# Mutating a minibinder against a RelE/StbE toxin

The binder covered a surface built from the target's helices, neighboring strands and N-terminal segment, where aromatic and aliphatic side chains lay beside lysines and arginines. The target was a type II toxin-antitoxin mRNA interferase of the RelE/StbE family, from Hyphomicrobiales.

Target sequence: MAEPKTSAENNEIKWELAPGFKDSWKKYLKTNSGIKEAMREFDRCKRAVPPIQLPGKMKDHKLDGPLKGYYDCHLDDDVILIYKPIGNGGYKLFRLCEHADLKGPKARILVSHLK

Starting binder, an 87-residue design with three helices: MKKEKKDTKATRKKFRKDLKEARKIIDKLMKENDDIEIVLLALKAAYYVELLIARPFSADDREWYVKKIQRILKKAQKLAEKRRKEQ

A model of the two together, with the target as the first chain:
Amino acid sequence: MAEPKTSAENNEIKWELAPGFKDSWKKYLKTNSGIKEAMREFDRCKRAVPPIQLPGKMKDHKLDGPLKGYYDCHLDDDVILIYKPIGNGGYKLFRLCEHADLKGPKARILVSHLK
Amino acid sequence: MKKEKKDTKATRKKFRKDLKEARKIIDKLMKENDDIEIVLLALKAAYYVELLIARPFSADDREWYVKKIQRILKKAQKLAEKRRKEQ
């Protein structure tokens, strides 16, 4: 079977999972069953060509301060996905966390664990 | 040079059947598995299903994507089986 002739729609977007992502996913899935559907919407929007803006309720945005260079979006009430683009349309998923983890000295603690 | 596959009533019927089956497998994987690696594989397959619905493709391209979807879903199912055995 030959590969598709129209390669623009054949963009193989790569998801990378940082160390610790799986553990945070497991933690928050226990209390927030809606994060699977939120992740489906994230995946759908980010894979689109061109990418579709996430729904407003997900509050997708670039972070400042200690987390400069990272992005966050809300997967559920007080469940935040920390991520980065990695070029070529792919994304690295770092952590699920709570809003409080992004404030003050906790943000510095969080960023020390995102590597 | 490979000959392009003709787009017939039969190829379109098989295509629709294959997509319906893929959707059933995706839904089951999402429902039954909490492991993010399995979830992401199912979502990757779902993306290609939606792409095939939203855009026109030749019969050859549709078949190629259907096979890709099926390979992704087999990988997800094997991983799900492996995770159950690790319990």

The binder's second helix ran from target Phe21 and Trp25 past Trp15 to Arg47, while its third met the target's N-terminus. All structures were computed rather than measured, so every effect on binding is a prediction. Each mutant was built from, and compared with, the best design so far.

## Alanine 46 to glycine, tyrosine 47 to leucine

With alanine 46 changed to glycine and tyrosine 47 to leucine, the binder was predicted to bind worse. Leu47 still lay against target Arg47 and added Ile13, but binder Lys44 left that arginine. Position 46 only grazed the target, though glycine can destabilize a helix, so either mutation could have been responsible.

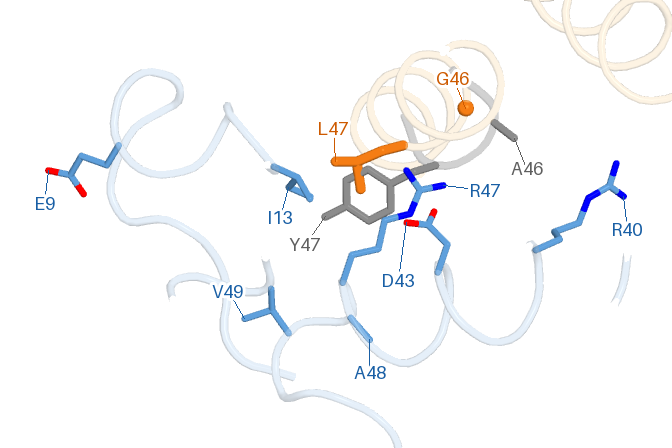
Tyrosine 47 to leucine and alanine 46 to glycine near target Ile13, Arg40 and Arg47, with old side chains gray, new ones orange and target residues blue. Each close-up shows one of several predicted models, with close polar atoms joined by dashes; the text goes by what most predictions agree on, which may be fewer bonds.

## Leucine 43 to lysine

Changing leucine 43 to lysine sharply lowered predicted affinity. The leucine, on the second helix, had rested against target Met39, Arg40 and Asp43; the mutant could not be placed reliably. Burying a positive charge beside Arg40 was probably costly, despite the nearby aspartate.

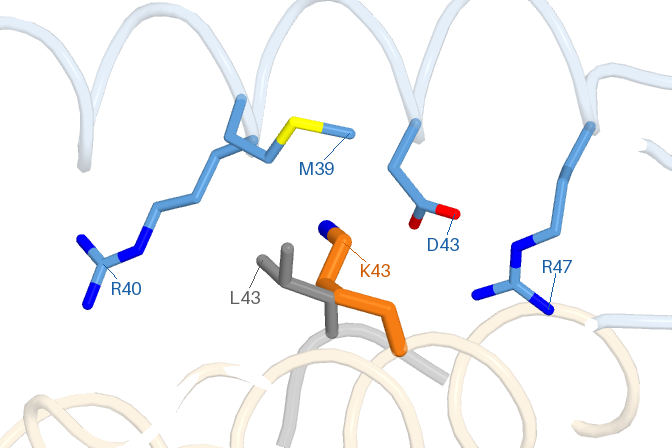
Leucine 43 to lysine, with target Met39, Arg40 and Asp43.

## Glutamate 37 to glycine, arginine 83 to lysine

Glutamate 37 to glycine with arginine 83 to lysine appeared to impair modeled binding. Glycine gave up the salt bridge to target Lys22, and binder Lys68 lost its bridge to target Glu12. Lys83 no longer held a like charge near Lys22, but any relief was apparently outweighed.

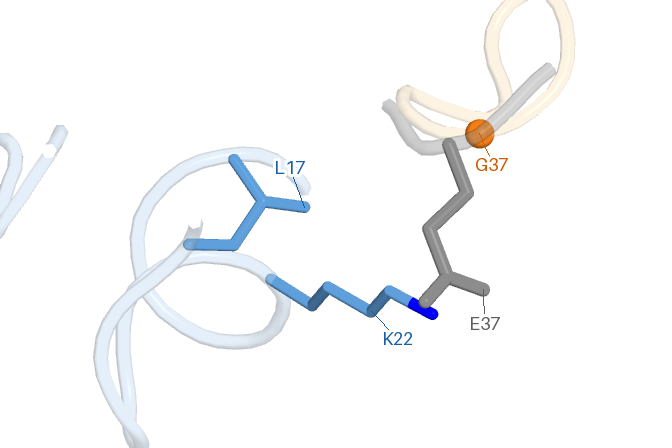
Glutamate 37 to glycine, with target Leu17 and Lys22.

## Aspartate 61 to glutamate

When aspartate 61 became glutamate, the binder was expected to bind about equally well. This third-helix residue kept its charge and traded target Pro4 for Ala2, suggesting some latitude at this edge. Aspartate stayed.

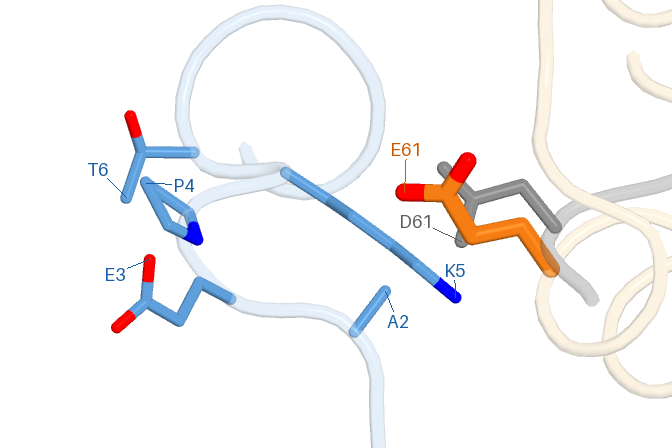
Aspartate 61 to glutamate, with target Ala2 and Pro4.

## Tyrosine 48 to asparagine

Tyrosine 48 to asparagine raised predicted affinity. The hydrogen bond from this second-helix position moved from target Glu12 to Asn10, while binder Leu51 gained contact with target Asn10 and binder Lys67 with target Met1. The shorter polar side chain may have let the N-terminal segment settle closer. This mutant became the best design so far.

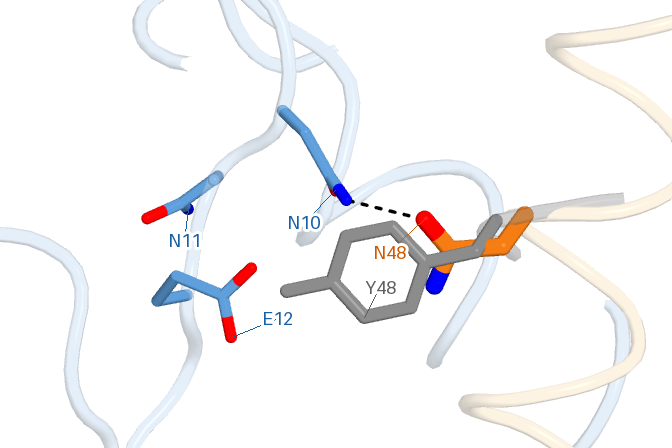
Tyrosine 48 to asparagine, with target Asn10 and Glu12.

## Lysine 31 to glutamate, isoleucine 36 to phenylalanine

Lysine 31 to glutamate with isoleucine 36 to phenylalanine appeared to impair modeled binding severely. Position 31 remained peripheral. Phe36 kept target Phe21 and Trp25 and reached Leu17, Met39 and Leu93, but binder Lys44 and Leu51 lost packing. The ring may have been too bulky, although its effect was not isolated.

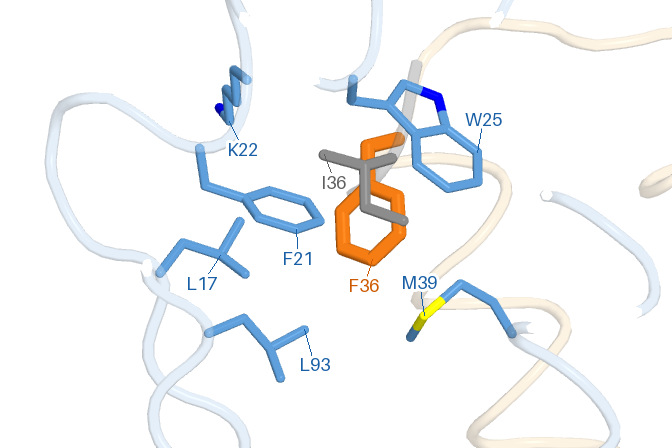
Isoleucine 36 to phenylalanine, with target Leu17, Phe21, Trp25, Met39 and Leu93.

## Leucine 40 to isoleucine

With leucine 40 changed to isoleucine, the binder was predicted to bind far worse. This second-helix side chain left target Trp15 for Leu17, and binder Arg55 lost its salt bridge to target Glu9. Because the two residues are isomers, shape was the likely problem.

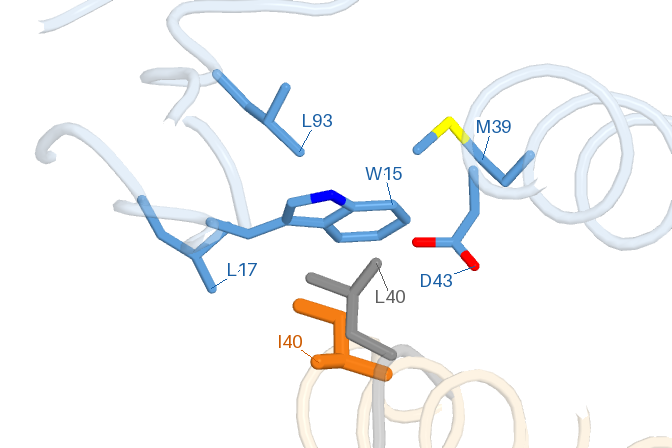
Leucine 40 to isoleucine, with target Trp15 and Leu17.

## Leucine 40 to methionine, phenylalanine 57 to lysine

Leucine 40 to methionine with phenylalanine 57 to lysine greatly lowered predicted affinity. Met40 retained target Trp15, and loop position 57 only brushed the target before and after. Binder Lys44 lost its packing against target Arg47, but the contacts did not explain so large a drop.

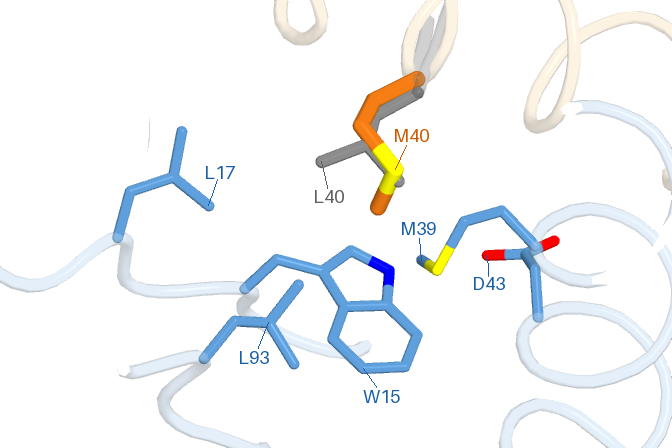
Leucine 40 to methionine, with target Trp15, Leu17 and Met39.

## Tyrosine 47 to glutamate, phenylalanine 57 to glutamine

Tyrosine 47 to glutamate with phenylalanine 57 to glutamine appeared to weaken modeled binding greatly. Tyrosine had covered target Arg44, Arg47 and Ala48; glutamate kept only Arg47, adding a salt bridge. Charge pairing may not have replaced the ring's broad contact, though the peripheral Gln57 could also have contributed.

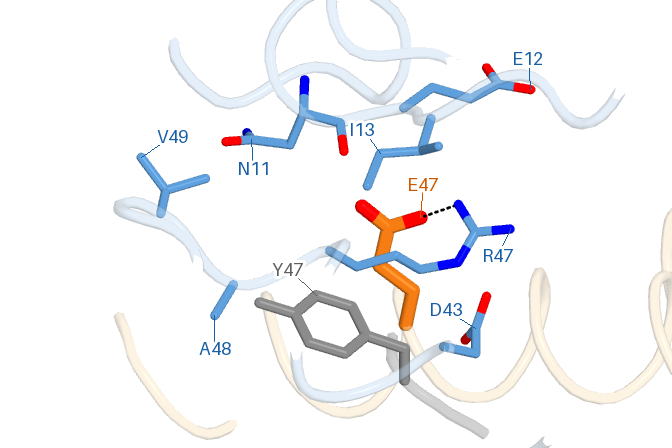
Tyrosine 47 to glutamate, with target Arg47 and Ala48.

## Isoleucine 36 to methionine

When isoleucine 36 became methionine, the binder was expected to bind far worse. Methionine added target Leu17 to Phe21 and Trp25, but binder Glu37 lost its salt bridge to target Lys22. Like phenylalanine, it reached farther without benefit, suggesting that this patch suited a compact, branched side chain.

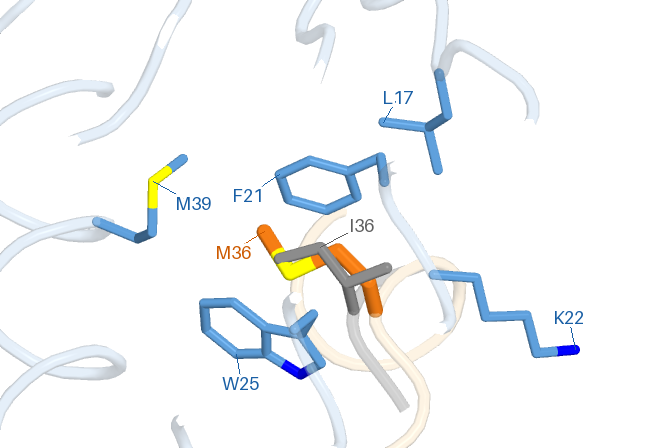
Isoleucine 36 to methionine, with target Leu17, Phe21 and Trp25.

## Methionine 30 to tyrosine

Methionine 30 to tyrosine lowered predicted affinity. This first-helix position kept its backbone hydrogen bond to target Lys36, added bonds to the backbone of Lys36 and Glu37, and lay against Lys36 and Arg40. Binder Lys67 left target Met1, but the contacts offered no clear explanation.

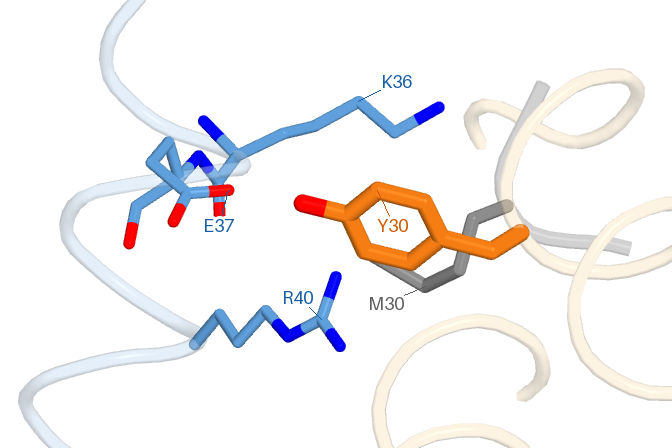
Methionine 30 to tyrosine, with target Lys36, Glu37 and Arg40.

## Lysine 31 to tyrosine, phenylalanine 57 to serine

Lysine 31 to tyrosine with phenylalanine 57 to serine appeared to impair modeled binding. Position 31 still only skimmed target Lys36, and position 57 lost its faint contact with Thr6. Binder Leu51 and Lys67 also disengaged, so the effect may have been indirect.

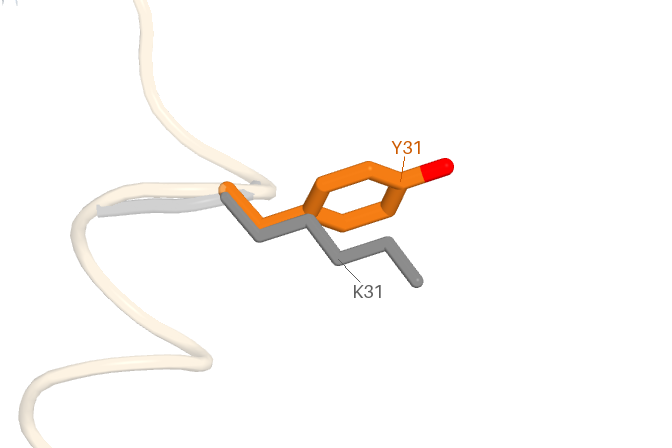
Lysine 31 to tyrosine, with no target residue close enough to draw.

## Tyrosine 47 to histidine, leucine 51 to glutamine

With tyrosine 47 changed to histidine and leucine 51 to glutamine, the binder was predicted to bind worse. The smaller ring kept target Arg47 but lost Arg44 and Ala48, while Gln51 let go of Asn10. Either loss of packing could have mattered.

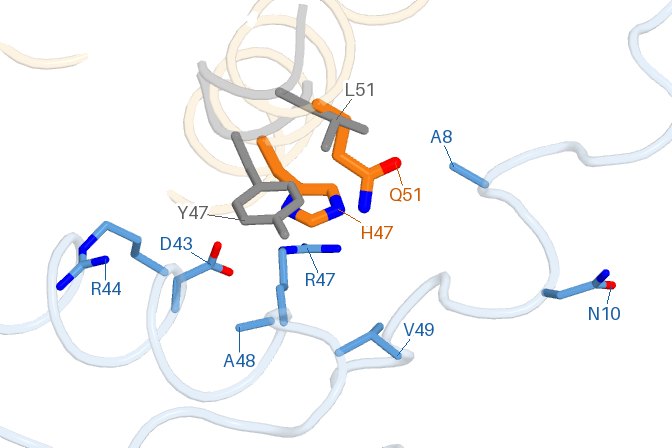
Tyrosine 47 to histidine and leucine 51 to glutamine, with target Asn10, Arg44, Arg47 and Ala48.

## Tyrosine 47 to arginine

Tyrosine 47 to arginine sharply lowered predicted affinity. The new side chain abandoned target Arg44, Arg47 and Ala48 for a salt bridge with Glu9, and binder Lys44 lost its contacts. Repulsion from the target's arginines probably compounded the loss of the ring.

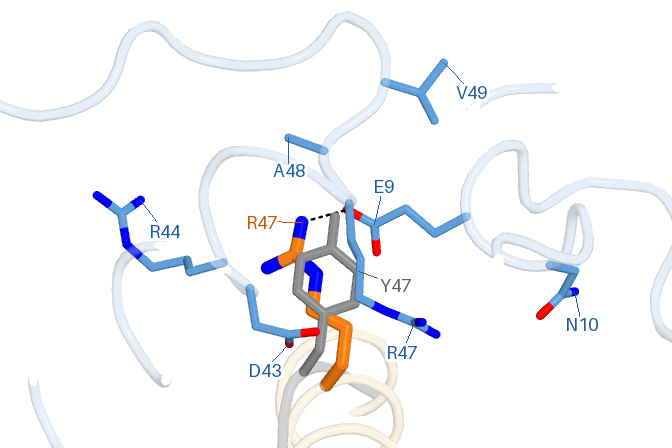
Tyrosine 47 to arginine, with target Glu9, Arg44, Arg47 and Ala48.

## Leucine 43 to valine, lysine 44 to glutamate

Leucine 43 to valine with lysine 44 to glutamate appeared to improve modeled binding. Val43 kept target Arg40 and Asp43 but released Met39. Glu44 formed a salt bridge with target Arg47, despite now facing a like charge at Glu12, the lysine's former partner. Binder Met30 and Val39 gained packing against target Lys36. Neither mutation was tested alone, and both were carried forward.

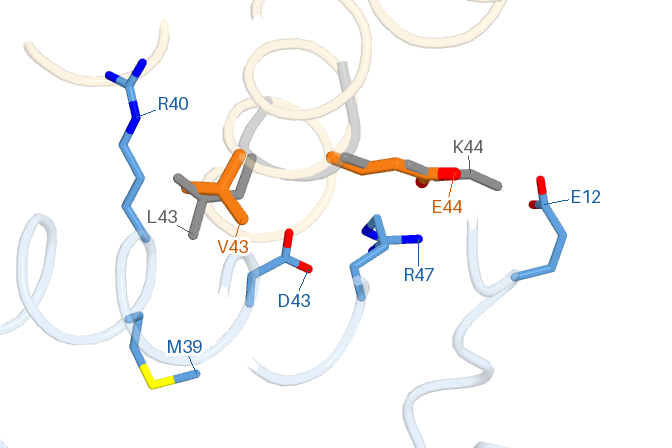
Leucine 43 to valine and lysine 44 to glutamate, with target Glu12, Arg40, Asp43 and Arg47.

## Leucine 40 to tryptophan

When leucine 40 became tryptophan, the binder was expected to bind far worse. The ring kept target Trp15 and reached Met39, Tyr91 and Leu93, but the binder shifted and its Glu37 parted from target Lys22. Together with isoleucine and methionine, this suggested a site closely fitted to leucine.

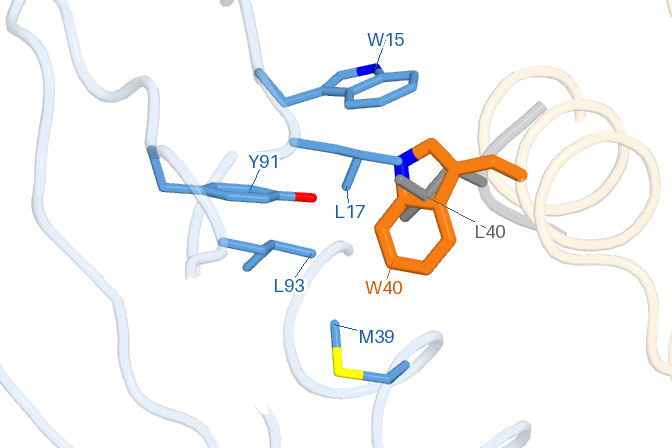
Leucine 40 to tryptophan, with target Trp15, Met39, Tyr91 and Leu93.

## Valine 39 to threonine

Valine 39 to threonine left predicted affinity about unchanged. Threonine kept target Trp25 but lost Lys36, and binder Asp34 lost contacts with target Leu29 and Lys36. Its valine-like shape may explain the tolerance. Valine stayed.

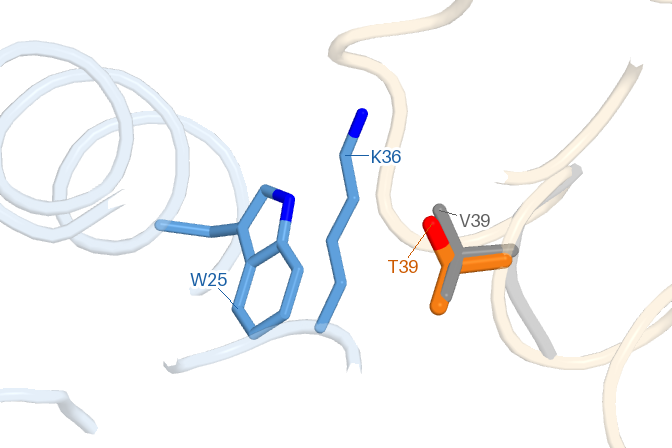
Valine 39 to threonine, with target Trp25 and Lys36.

## The final design

The best design combined tyrosine 48 to asparagine, leucine 43 to valine and lysine 44 to glutamate. It was predicted to bind far better than the starting design, with a confidently modeled interface.

Final sequence: MKKEKKDTKATRKKFRKDLKEARKIIDKLMKENDDIEIVLLAVEAAYNVELLIARPFSADDREWYVKKIQRILKKAQKLAEKRRKEQ

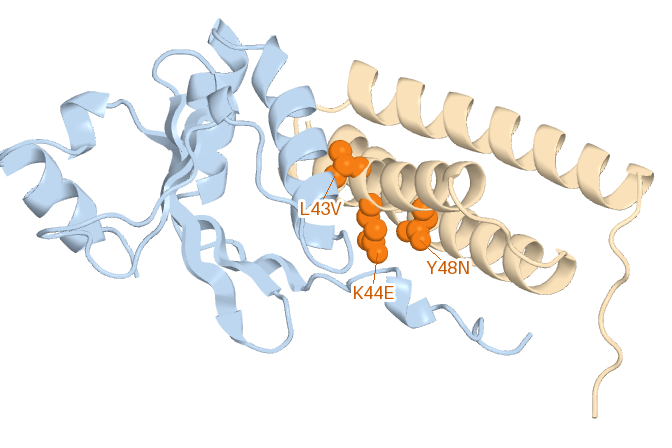
The final complex, with the target pale blue, the binder pale orange and the mutated side chains as orange spheres.

## What this target wants from a binder

The predictions favored a closely fitting second helix: binder Ile36 against target Phe21 and Trp25, Leu40 against Trp15, and Tyr47 across Arg44, Arg47 and Ala48. Every mutant altering these positions fared worse, although several carried a second mutation.

Around that core, they favored a short polar Asn48 toward target Asn10, a small nonpolar Val43 together with an acidic Glu44 facing target Arg47, and retention of binder Glu37 opposite target Lys22. Binder positions 39 and 61 tolerated conservative changes.

The predictions argued against positive charge at binder positions 43 and 47, longer or bulkier side chains at 36 and 40, and tyrosine at 30. Touching more target residues was no reliable guide to better predicted binding.